The target was the taurine import ATP-binding protein TauB, with this sequence: MSGLSIENISMRFDLPNGSSVQALKNVSLHLKEGELMSVLGPSGCGKTTLLNIVAGFLAPTEGHIAMNGHKVHGPNAERGMVFQQGALFEWMNVRDNVSFGPRMKGQRASQYGSHVDHLLDVTGLGDFKDKAIYELSGGMQQRVALARCLANDPDVILMDEPLGALDALTREKMQGLVLKLWKETGKTIILITHSVEEALLLGERLLVMAPRPGRIHKEYRLPYADMGVNADLREVKKSEGYSQTREEILSMIWDMEEEIMGRTEAAQ

The starting binder was a nanobody of 116 residues: QLQLVESGGGLVQAGGSLRLSCTASGSSFAMGWFRQGPGKEREFVAYISVDYGHTYYADSVKGRFTISRDNAKNTLYLQMNSLKSEDTAVYYCAADWYLVGEFQVWGKGTRVTVSS

Structure prediction before any mutation:
Amino acid sequence: MSGLSIENISMRFDLPNGSSVQALKNVSLHLKEGELMSVLGPSGCGKTTLLNIVAGFLAPTEGHIAMNGHKVHGPNAERGMVFQQGALFEWMNVRDNVSFGPRMKGQRASQYGSHVDHLLDVTGLGDFKDKAIYELSGGMQQRVALARCLANDPDVILMDEPLGALDALTREKMQGLVLKLWKETGKTIILITHSVEEALLLGERLLVMAPRPGRIHKEYRLPYADMGVNADLREVKKSEGYSQTREEILSMIWDMEEEIMGRTEAAQ
Amino acid sequence: QLQLVESGGGLVQAGGSLRLSCTASGSSFAMGWFRQGPGKEREFVAYISVDYGHTYYADSVKGRFTISRDNAKNTLYLQMNSLKSEDTAVYYCAADWYLVGEFQVWGKGTRVTVSS
Repeated sequence: MSGLSIENISMRFDLPNGSSVQALKNVSLHLKEGELMSVLGPSGCGKTTLLNIVAGFLAPTEGHIAMNGHKVHGPNAERGMVFQQGALFEWMNVRDNVSFGPRMKGQRASQYGSHVDHLLDVTGLGDFKDKAIYELSGGMQQRVALARCLANDPDVILMDEPLGALDALTREKMQGLVLKLWKETGKTIILITHSVEEALLLGERLLVMAPRPGRIHKEYRLPYADMGVNADLREVKKSEGYSQTREEILSMIWDMEEEIMGRTEAAQ
Repeated sequence: QLQLVESGGGLVQAGGSLRLSCTASGSSFAMGWFRQGPGKEREFVAYISVDYGHTYYADSVKGRFTISRDNAKNTLYLQMNSLKSEDTAVYYCAADWYLVGEFQVWGKGTRVTVSS
């Protein structure tokens, strides 16, 4: 089966105080090649744990991950990762950071150069390719991190709150870039966010997770990511049904968060 | 689950040699060494892609340090020759799981002191 399969994943952690937490319970999910999925849920719902299992950082207690019909274990370059604050080499310029992975695979400039130049252009970094990282804004540094990930040509890209450190205006522009890159590259993307609006805009499929234990609560198939590829995201937010869906999900998350706080206070 | 444990640090005289080791409990596509000297920020030292064997060094250590890996023992090494007082630092092993120069897992460090 082509694509990414998450098959009956469960995860338990032992805490320092001798107790244990079931971070995930029986999570199953399949993404076809080229799908864009956003994952949303309150703190402690297991969305980062799920992403780390898919990335291969963390072996699940039960279940497994399969890519294109083959079980996978551990990290692999076929799964790329974009973090909230990506560490770039401060002493390398933009182009050298983006081309680093291909160079460490032993590729020559004739093999990677045009692809890297194209990624720099698409991400808006073409005029900045010779700049040092410290000369760039946080938003531009995140563009470098995206281009760097794509330059290694992964099959699946995992994004852990990739825009969470950006101011609101910069974040809006970057959200448009993520959609543009998704459509142009055809990559399968899983994006974790705590922002309801971001989850609506950056997911043709939106997964809402519930906590304690982390589990799939609800899944949506949404038109907004496709609309946002060709339109201003501010216009997409005016679409029929957008506000209603947003309020439904926001209320759902809020109810989950109140339950967590109530259980925590009662346990004291 | 991936854990990195450094060893081999110690006191050595300038001009001397020392070999650091880093044992990993899991696999990664690339690994590197970083160091943090007294009162300084952590700085890059050396990098190796595990499957491809390509290396990259900071200019300050090029020609003096050699990074290598024993795949059978899942162990990373840093051979440090012609040591200088400015090489005094805590040395950290790190893993780059995506072969992009970004490190997700870090060891606790091993201390190297170079005396004049």

The site on TauB combined helices, strands and loops. One part offered Phe57, Pro75, Asn76 and Ala77, along with a strand running from Arg79 to Phe83. Another offered the helical residues Phe100, Met104, Lys105, Arg148 and Asn152, while Phe89, Trp91 and Met92 added a hydrophobic loop. The nanobody met this surface with residues 97 to 104 of its third binding loop, with Phe29, and with several side chains between positions 44 and 56.

Numbering here is sequential along each chain and follows no antibody scheme. All structures were computed, so every effect on binding should be read as a prediction rather than a measurement. Each candidate was made from the best design so far, called the working design, and compared with it.

The first candidate, Val100Gly, was predicted to bind far more weakly. The binder's Val100 had rested against target Arg148, and with glycine there the complex could not be modelled with confidence. Removing the side chain probably cost both packing and loop stiffness.

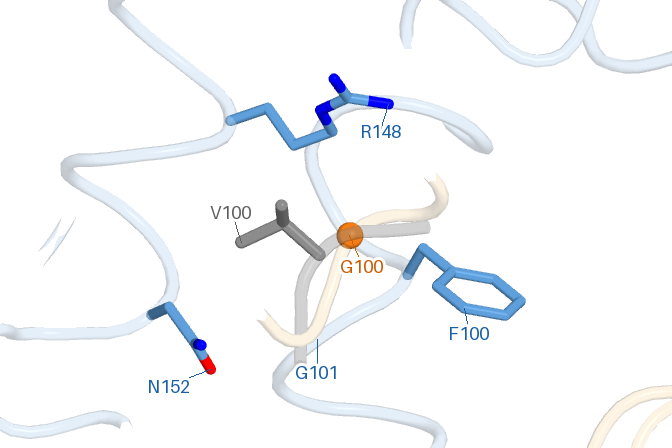
Val100Gly is shown near target Arg148 and Asn152, with the old side chain in gray, the new residue in orange and target residues in blue. Dashes in these pictures mark polar contacts in a single prediction; only those that persist from model to model count as bonds in the text.

Tyr98Arg ranked far lower than the starting design. The tyrosine had lain against target Phe57, Arg79, Gly80 and Met81 while its backbone hydrogen-bonded to Asn152. The arginine variant gave no reliable binding arrangement. A flexible, positive side chain was plausibly a poor replacement for a ring, especially beside the target's own Arg79.

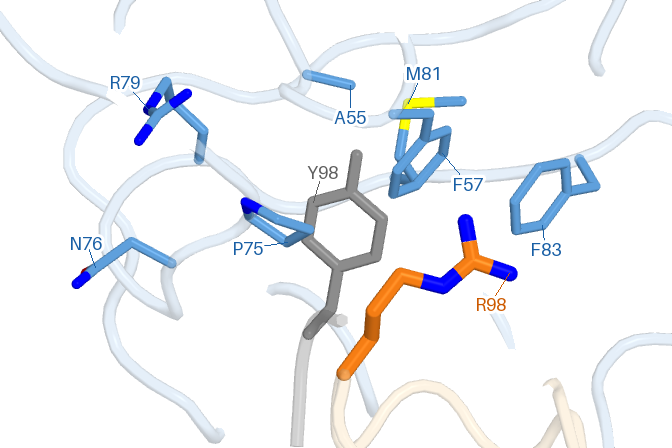
Tyr98Arg is shown with target Phe57, Pro75, Arg79 and Met81.

His54Tyr made a much poorer predicted binder. The histidine had touched target Met104, Lys105 and Gly106, where a helix gave way to a loop. The larger ring may not have fitted there, although no trustworthy structure emerged to show this.

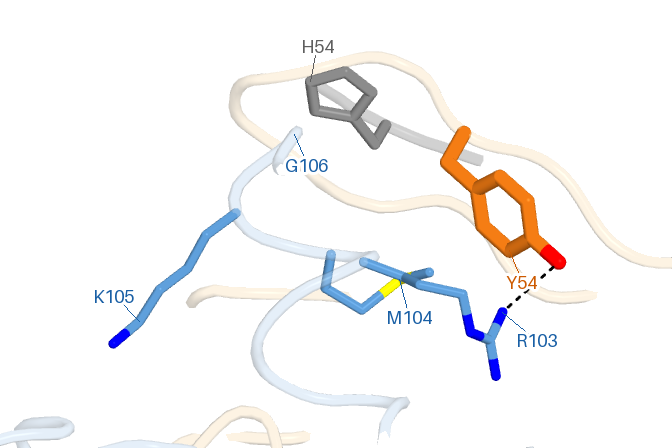
His54Tyr is shown beside target Met104, Lys105 and Gly106.

With Tyr47Ile, the modelled interface deteriorated sharply. The binder's Tyr47 had covered target Phe100 and Met104, and the variant could not be placed confidently on TauB. Isoleucine is hydrophobic too, so the loss suggested that this patch needed the reach or flat face of a ring.

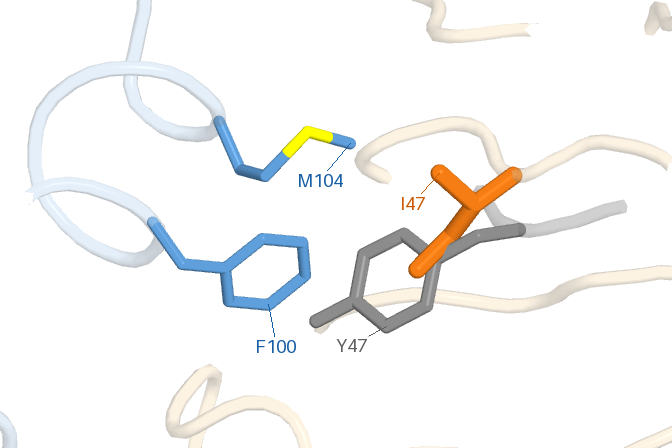
Tyr47Ile is shown with target Phe100 and Met104.

Tyr98Phe was predicted to bind far more tightly and became the working design. Phenylalanine kept the contacts with target Phe57, Arg79, Gly80 and Met81, as well as the backbone hydrogen bond to Asn152. Next door, the binder's Trp97 gained a contact with target Gly56. The tyrosine hydroxyl had shown no hydrogen bond to the target, and because burying an unpaired polar group is costly, its removal may explain the gain.

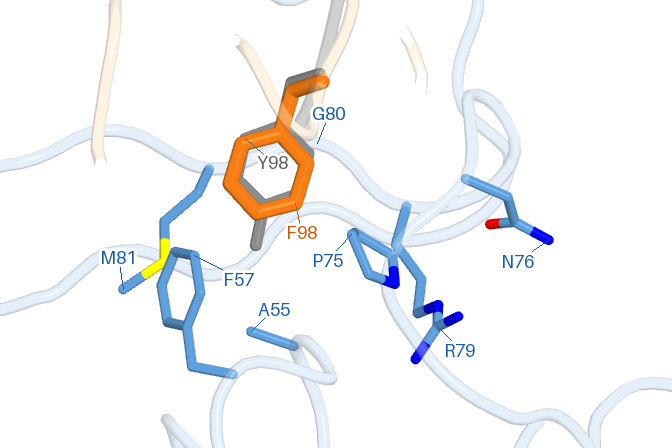
Tyr98Phe is shown among target Phe57, Arg79, Gly80 and Met81.

The double substitution Phe29Tyr/Trp97Ser ranked far lower. Tyr29 touched target Asn76 and Ala77, just as phenylalanine had, while Ser97 kept tryptophan's contacts with target Phe57 and Pro75 but lost Gly56. New contacts elsewhere, including a backbone hydrogen bond from binder Val100 to target Arg148, did not compensate. Losing the broad ring at 97 was a plausible cause, but neither substitution was tested alone.

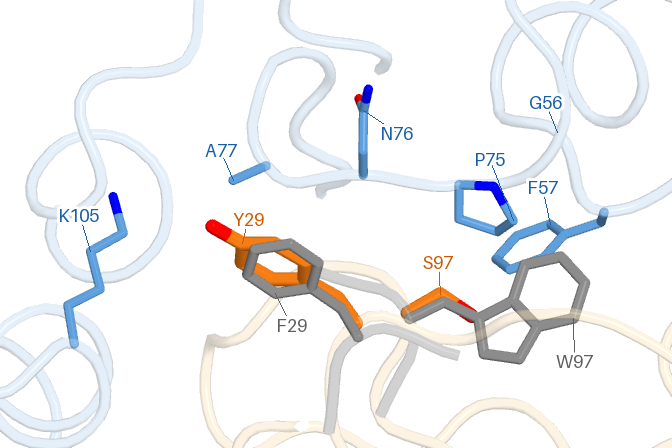
Phe29Tyr/Trp97Ser is shown with target Gly56, Phe57, Pro75, Asn76 and Ala77.

Tyr47Leu/Thr55Tyr was a far poorer predicted binder and yielded no dependable model of the complex. It removed the ring that had covered target Phe100 and Met104, and added bulk where threonine had only grazed Met104. The result echoed Tyr47Ile, though the new tyrosine at 55 could also have contributed.

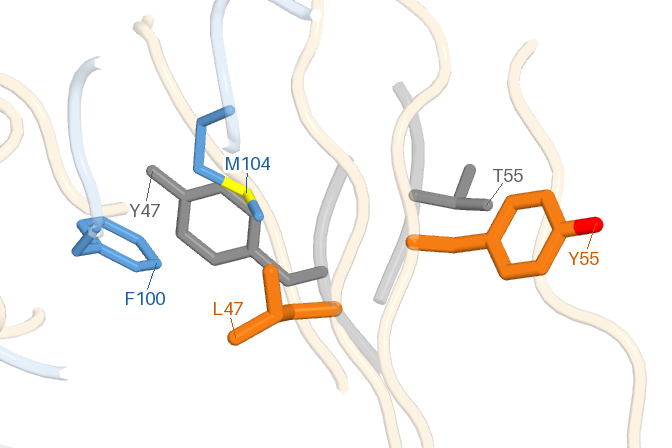
Tyr47Leu/Thr55Tyr is shown next to target Phe100 and Met104.

His54Leu was predicted to bind much more weakly. In the working design, histidine touched target Met104 and Gly106, whereas leucine reached only Met104. The binder's Tyr56 also lost its packing against target Phe100 and Met104, although binder Val100 gained a backbone hydrogen bond to target Arg148. Histidine therefore seemed to help seat a neighbor as well as make its own contacts.

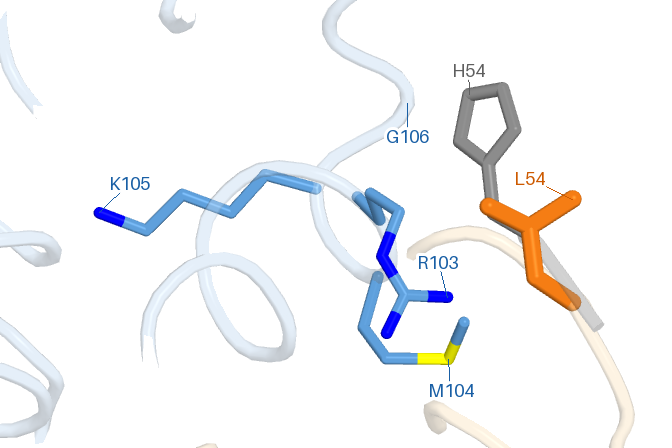
His54Leu is shown alongside target Arg103 through Gly106.

Trp97Phe/Leu99Gly ranked higher, and both substitutions joined Phe98 in the working design. The smaller ring at 97 still met target Phe57 and Pro75 but no longer Gly56. Gly99 gave up leucine's contact with target Lys105 and kept the backbone hydrogen bond to Asn152, while the binder's Phe29 now reached that lysine. Trimming the loop may have let the surfaces settle together, but the credit could not be divided between the two changes.

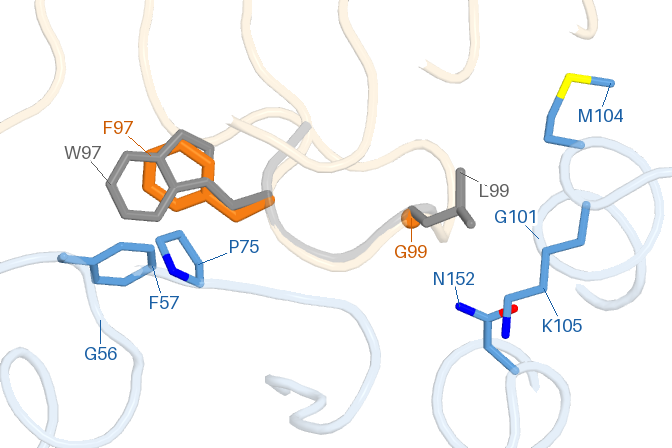
Trp97Phe/Leu99Gly is shown with target Phe57, Pro75, Lys105 and Asn152.

Val100Leu gave a poorer predicted binder. Valine had packed against target Arg148 and Asn152. Leucine kept both, reached target Cys149 and added a backbone hydrogen bond to Arg148, so the contacts did not explain the decline. Together with the glycine result, it suggested a preference for valine's compact, branched shape.

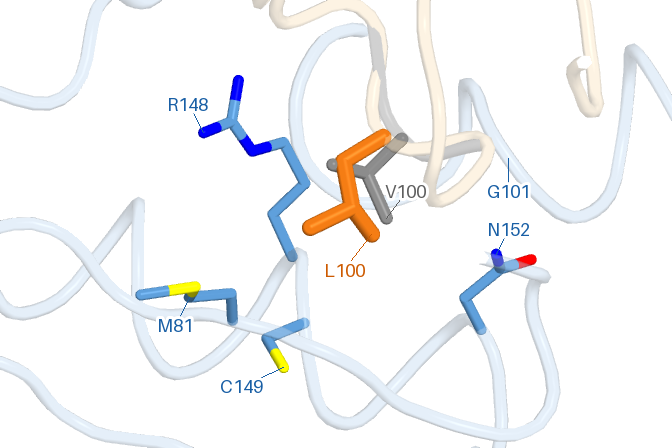
Val100Leu is shown near target Arg148, Cys149 and Asn152.

The modelled interface deteriorated greatly with Gly99Phe. The backbone hydrogen bond to target Asn152 survived, and the new ring touched Met104 and Lys105, but the binder's Phe29 lost its contact with that lysine. Bulk at 99 apparently disturbed the surrounding fit more than its own packing could repay.

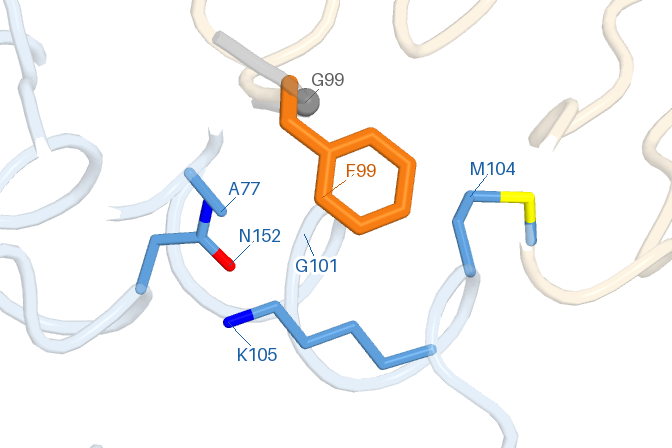
Gly99Phe is shown with target Met104, Lys105 and Asn152.

Tyr52Phe ranked about the same, and the working design kept its tyrosine. Either ring lay against target Lys105, which suggested that the hydroxyl mattered little at this position.

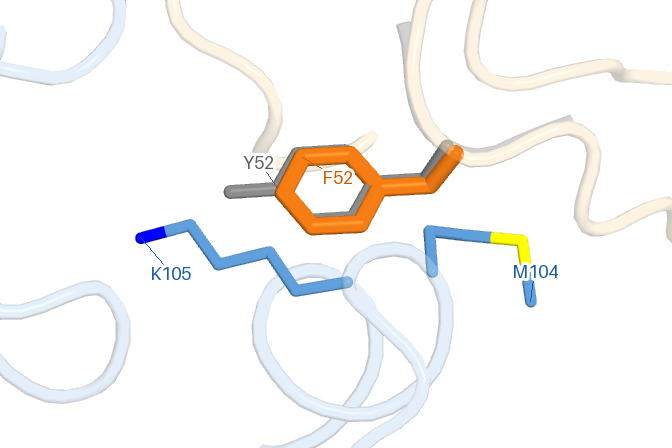
Tyr52Phe is shown beside target Met104 and Lys105.

His54Asn/Gly99Tyr was predicted to bind far more weakly. Asparagine stayed against target Met104 and hydrogen-bonded to its backbone, but lost histidine's contact with Gly106. Tyr99 kept the backbone bond to target Asn152 and reached Asn76 and Ala77, while the binder's Phe29 lost target Ala77 and Lys105. Other replacements for His54 and Gly99 had each fared badly alone, so either substitution could have been responsible.

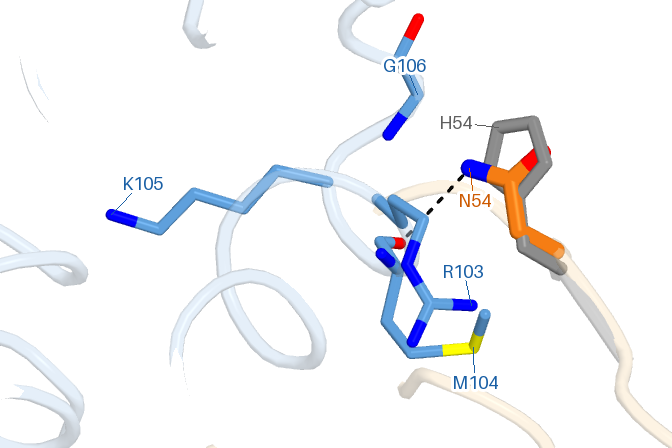
His54Asn is shown with target Met104, Lys105 and Gly106.

Phe29Leu produced a better predicted binder and was carried forward. Phenylalanine had touched target Ala77 and Lys105, whereas leucine sat against Pro75 and Asn76. Binder His54 regained target Lys105, and binder Phe97 picked up target Gly56. In exchange, binder Gln1 left target Leu58, and binder Gly99 lost its hydrogen bond to target Asn152. The smaller side chain may have fitted the Pro75 loop well enough to outweigh those losses.

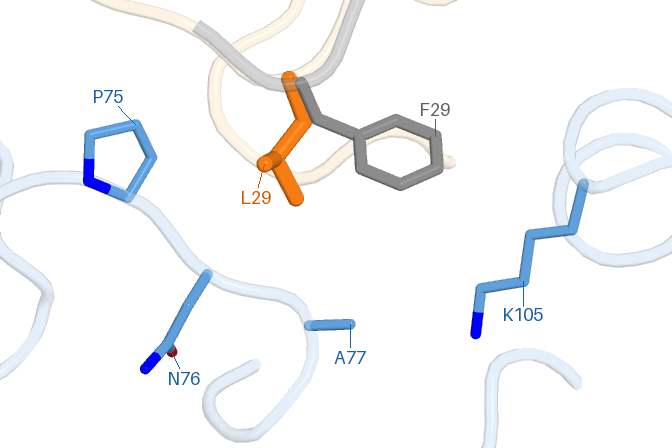
Phe29Leu is shown among target Pro75, Asn76, Ala77 and Lys105.

Phe97Tyr/Phe98Tyr, which added a hydroxyl to each ring, ranked far lower. Tyr97 retained target Phe57 and Pro75 but lost Gly56. Tyr98 stayed on target Arg79, Gly80 and Met81, traded packing against Ala55 and Phe83 for Pro75, and formed hydrogen bonds with Asn152 and the backbone of Ala55. The binder's Leu29 shifted from target Pro75 to Ala77. The new bonds perhaps failed to repay the cost of burying polar groups. That fitted the earlier preference for phenylalanine at 98, although the effect of Tyr97 was not isolated.

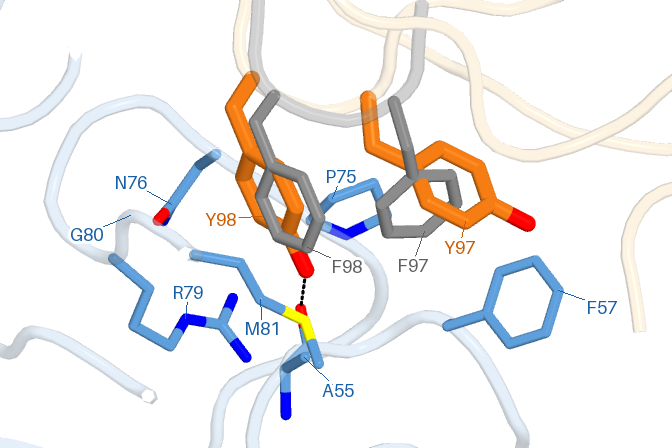
Phe97Tyr/Phe98Tyr is shown with target Ala55, Phe57, Pro75, Arg79 and Met81.

The best design overall carried Phe29Leu/Trp97Phe/Tyr98Phe/Leu99Gly. It ranked far higher than the start, and its interface was predicted with confidence.

Its sequence was: QLQLVESGGGLVQAGGSLRLSCTASGSSLAMGWFRQGPGKEREFVAYISVDYGHTYYADSVKGRFTISRDNAKNTLYLQMNSLKSEDTAVYYCAADFFGVGEFQVWGKGTRVTVSS

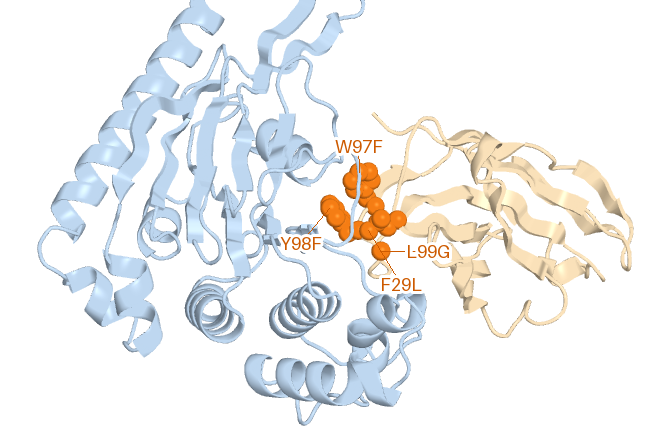
The whole final complex is shown with TauB in pale blue, the nanobody in pale orange and the side chains that differ from the start as orange spheres.

The predictions favored a closely fitting, largely hydrophobic third binding loop. The clearest preference was for phenylalanine at binder position 98, against target Ala55 and the strand from Arg79 to Phe83. Around it they favored Phe97 over target Phe57 and Pro75, paired with glycine at 99, and valine at 100 against target Arg148 and Asn152. Leucine at binder position 29 suited target Pro75 and Asn76. Around target Met104, the models preferred the binder's Tyr47 and His54, while either tyrosine or phenylalanine served at 52.

Other contacts in the final model came from positions that were never varied. Binder Glu102 formed a salt bridge with target Arg148, binder Ser49 hydrogen-bonded to the backbone of target Met104, and the binder's Phe44, Tyr56 and Phe103 covered target Trp91, Met92 and Phe89, respectively.

The predictions disfavored a positive charge or hydroxyl at 98, a bulky ring at 99, shrinking or enlarging the valine at 100, an aliphatic side chain at 47, and every replacement tried at 54. On this surface they favored side chains of the appropriate size and shape over those that simply added contacts or hydrogen bonds.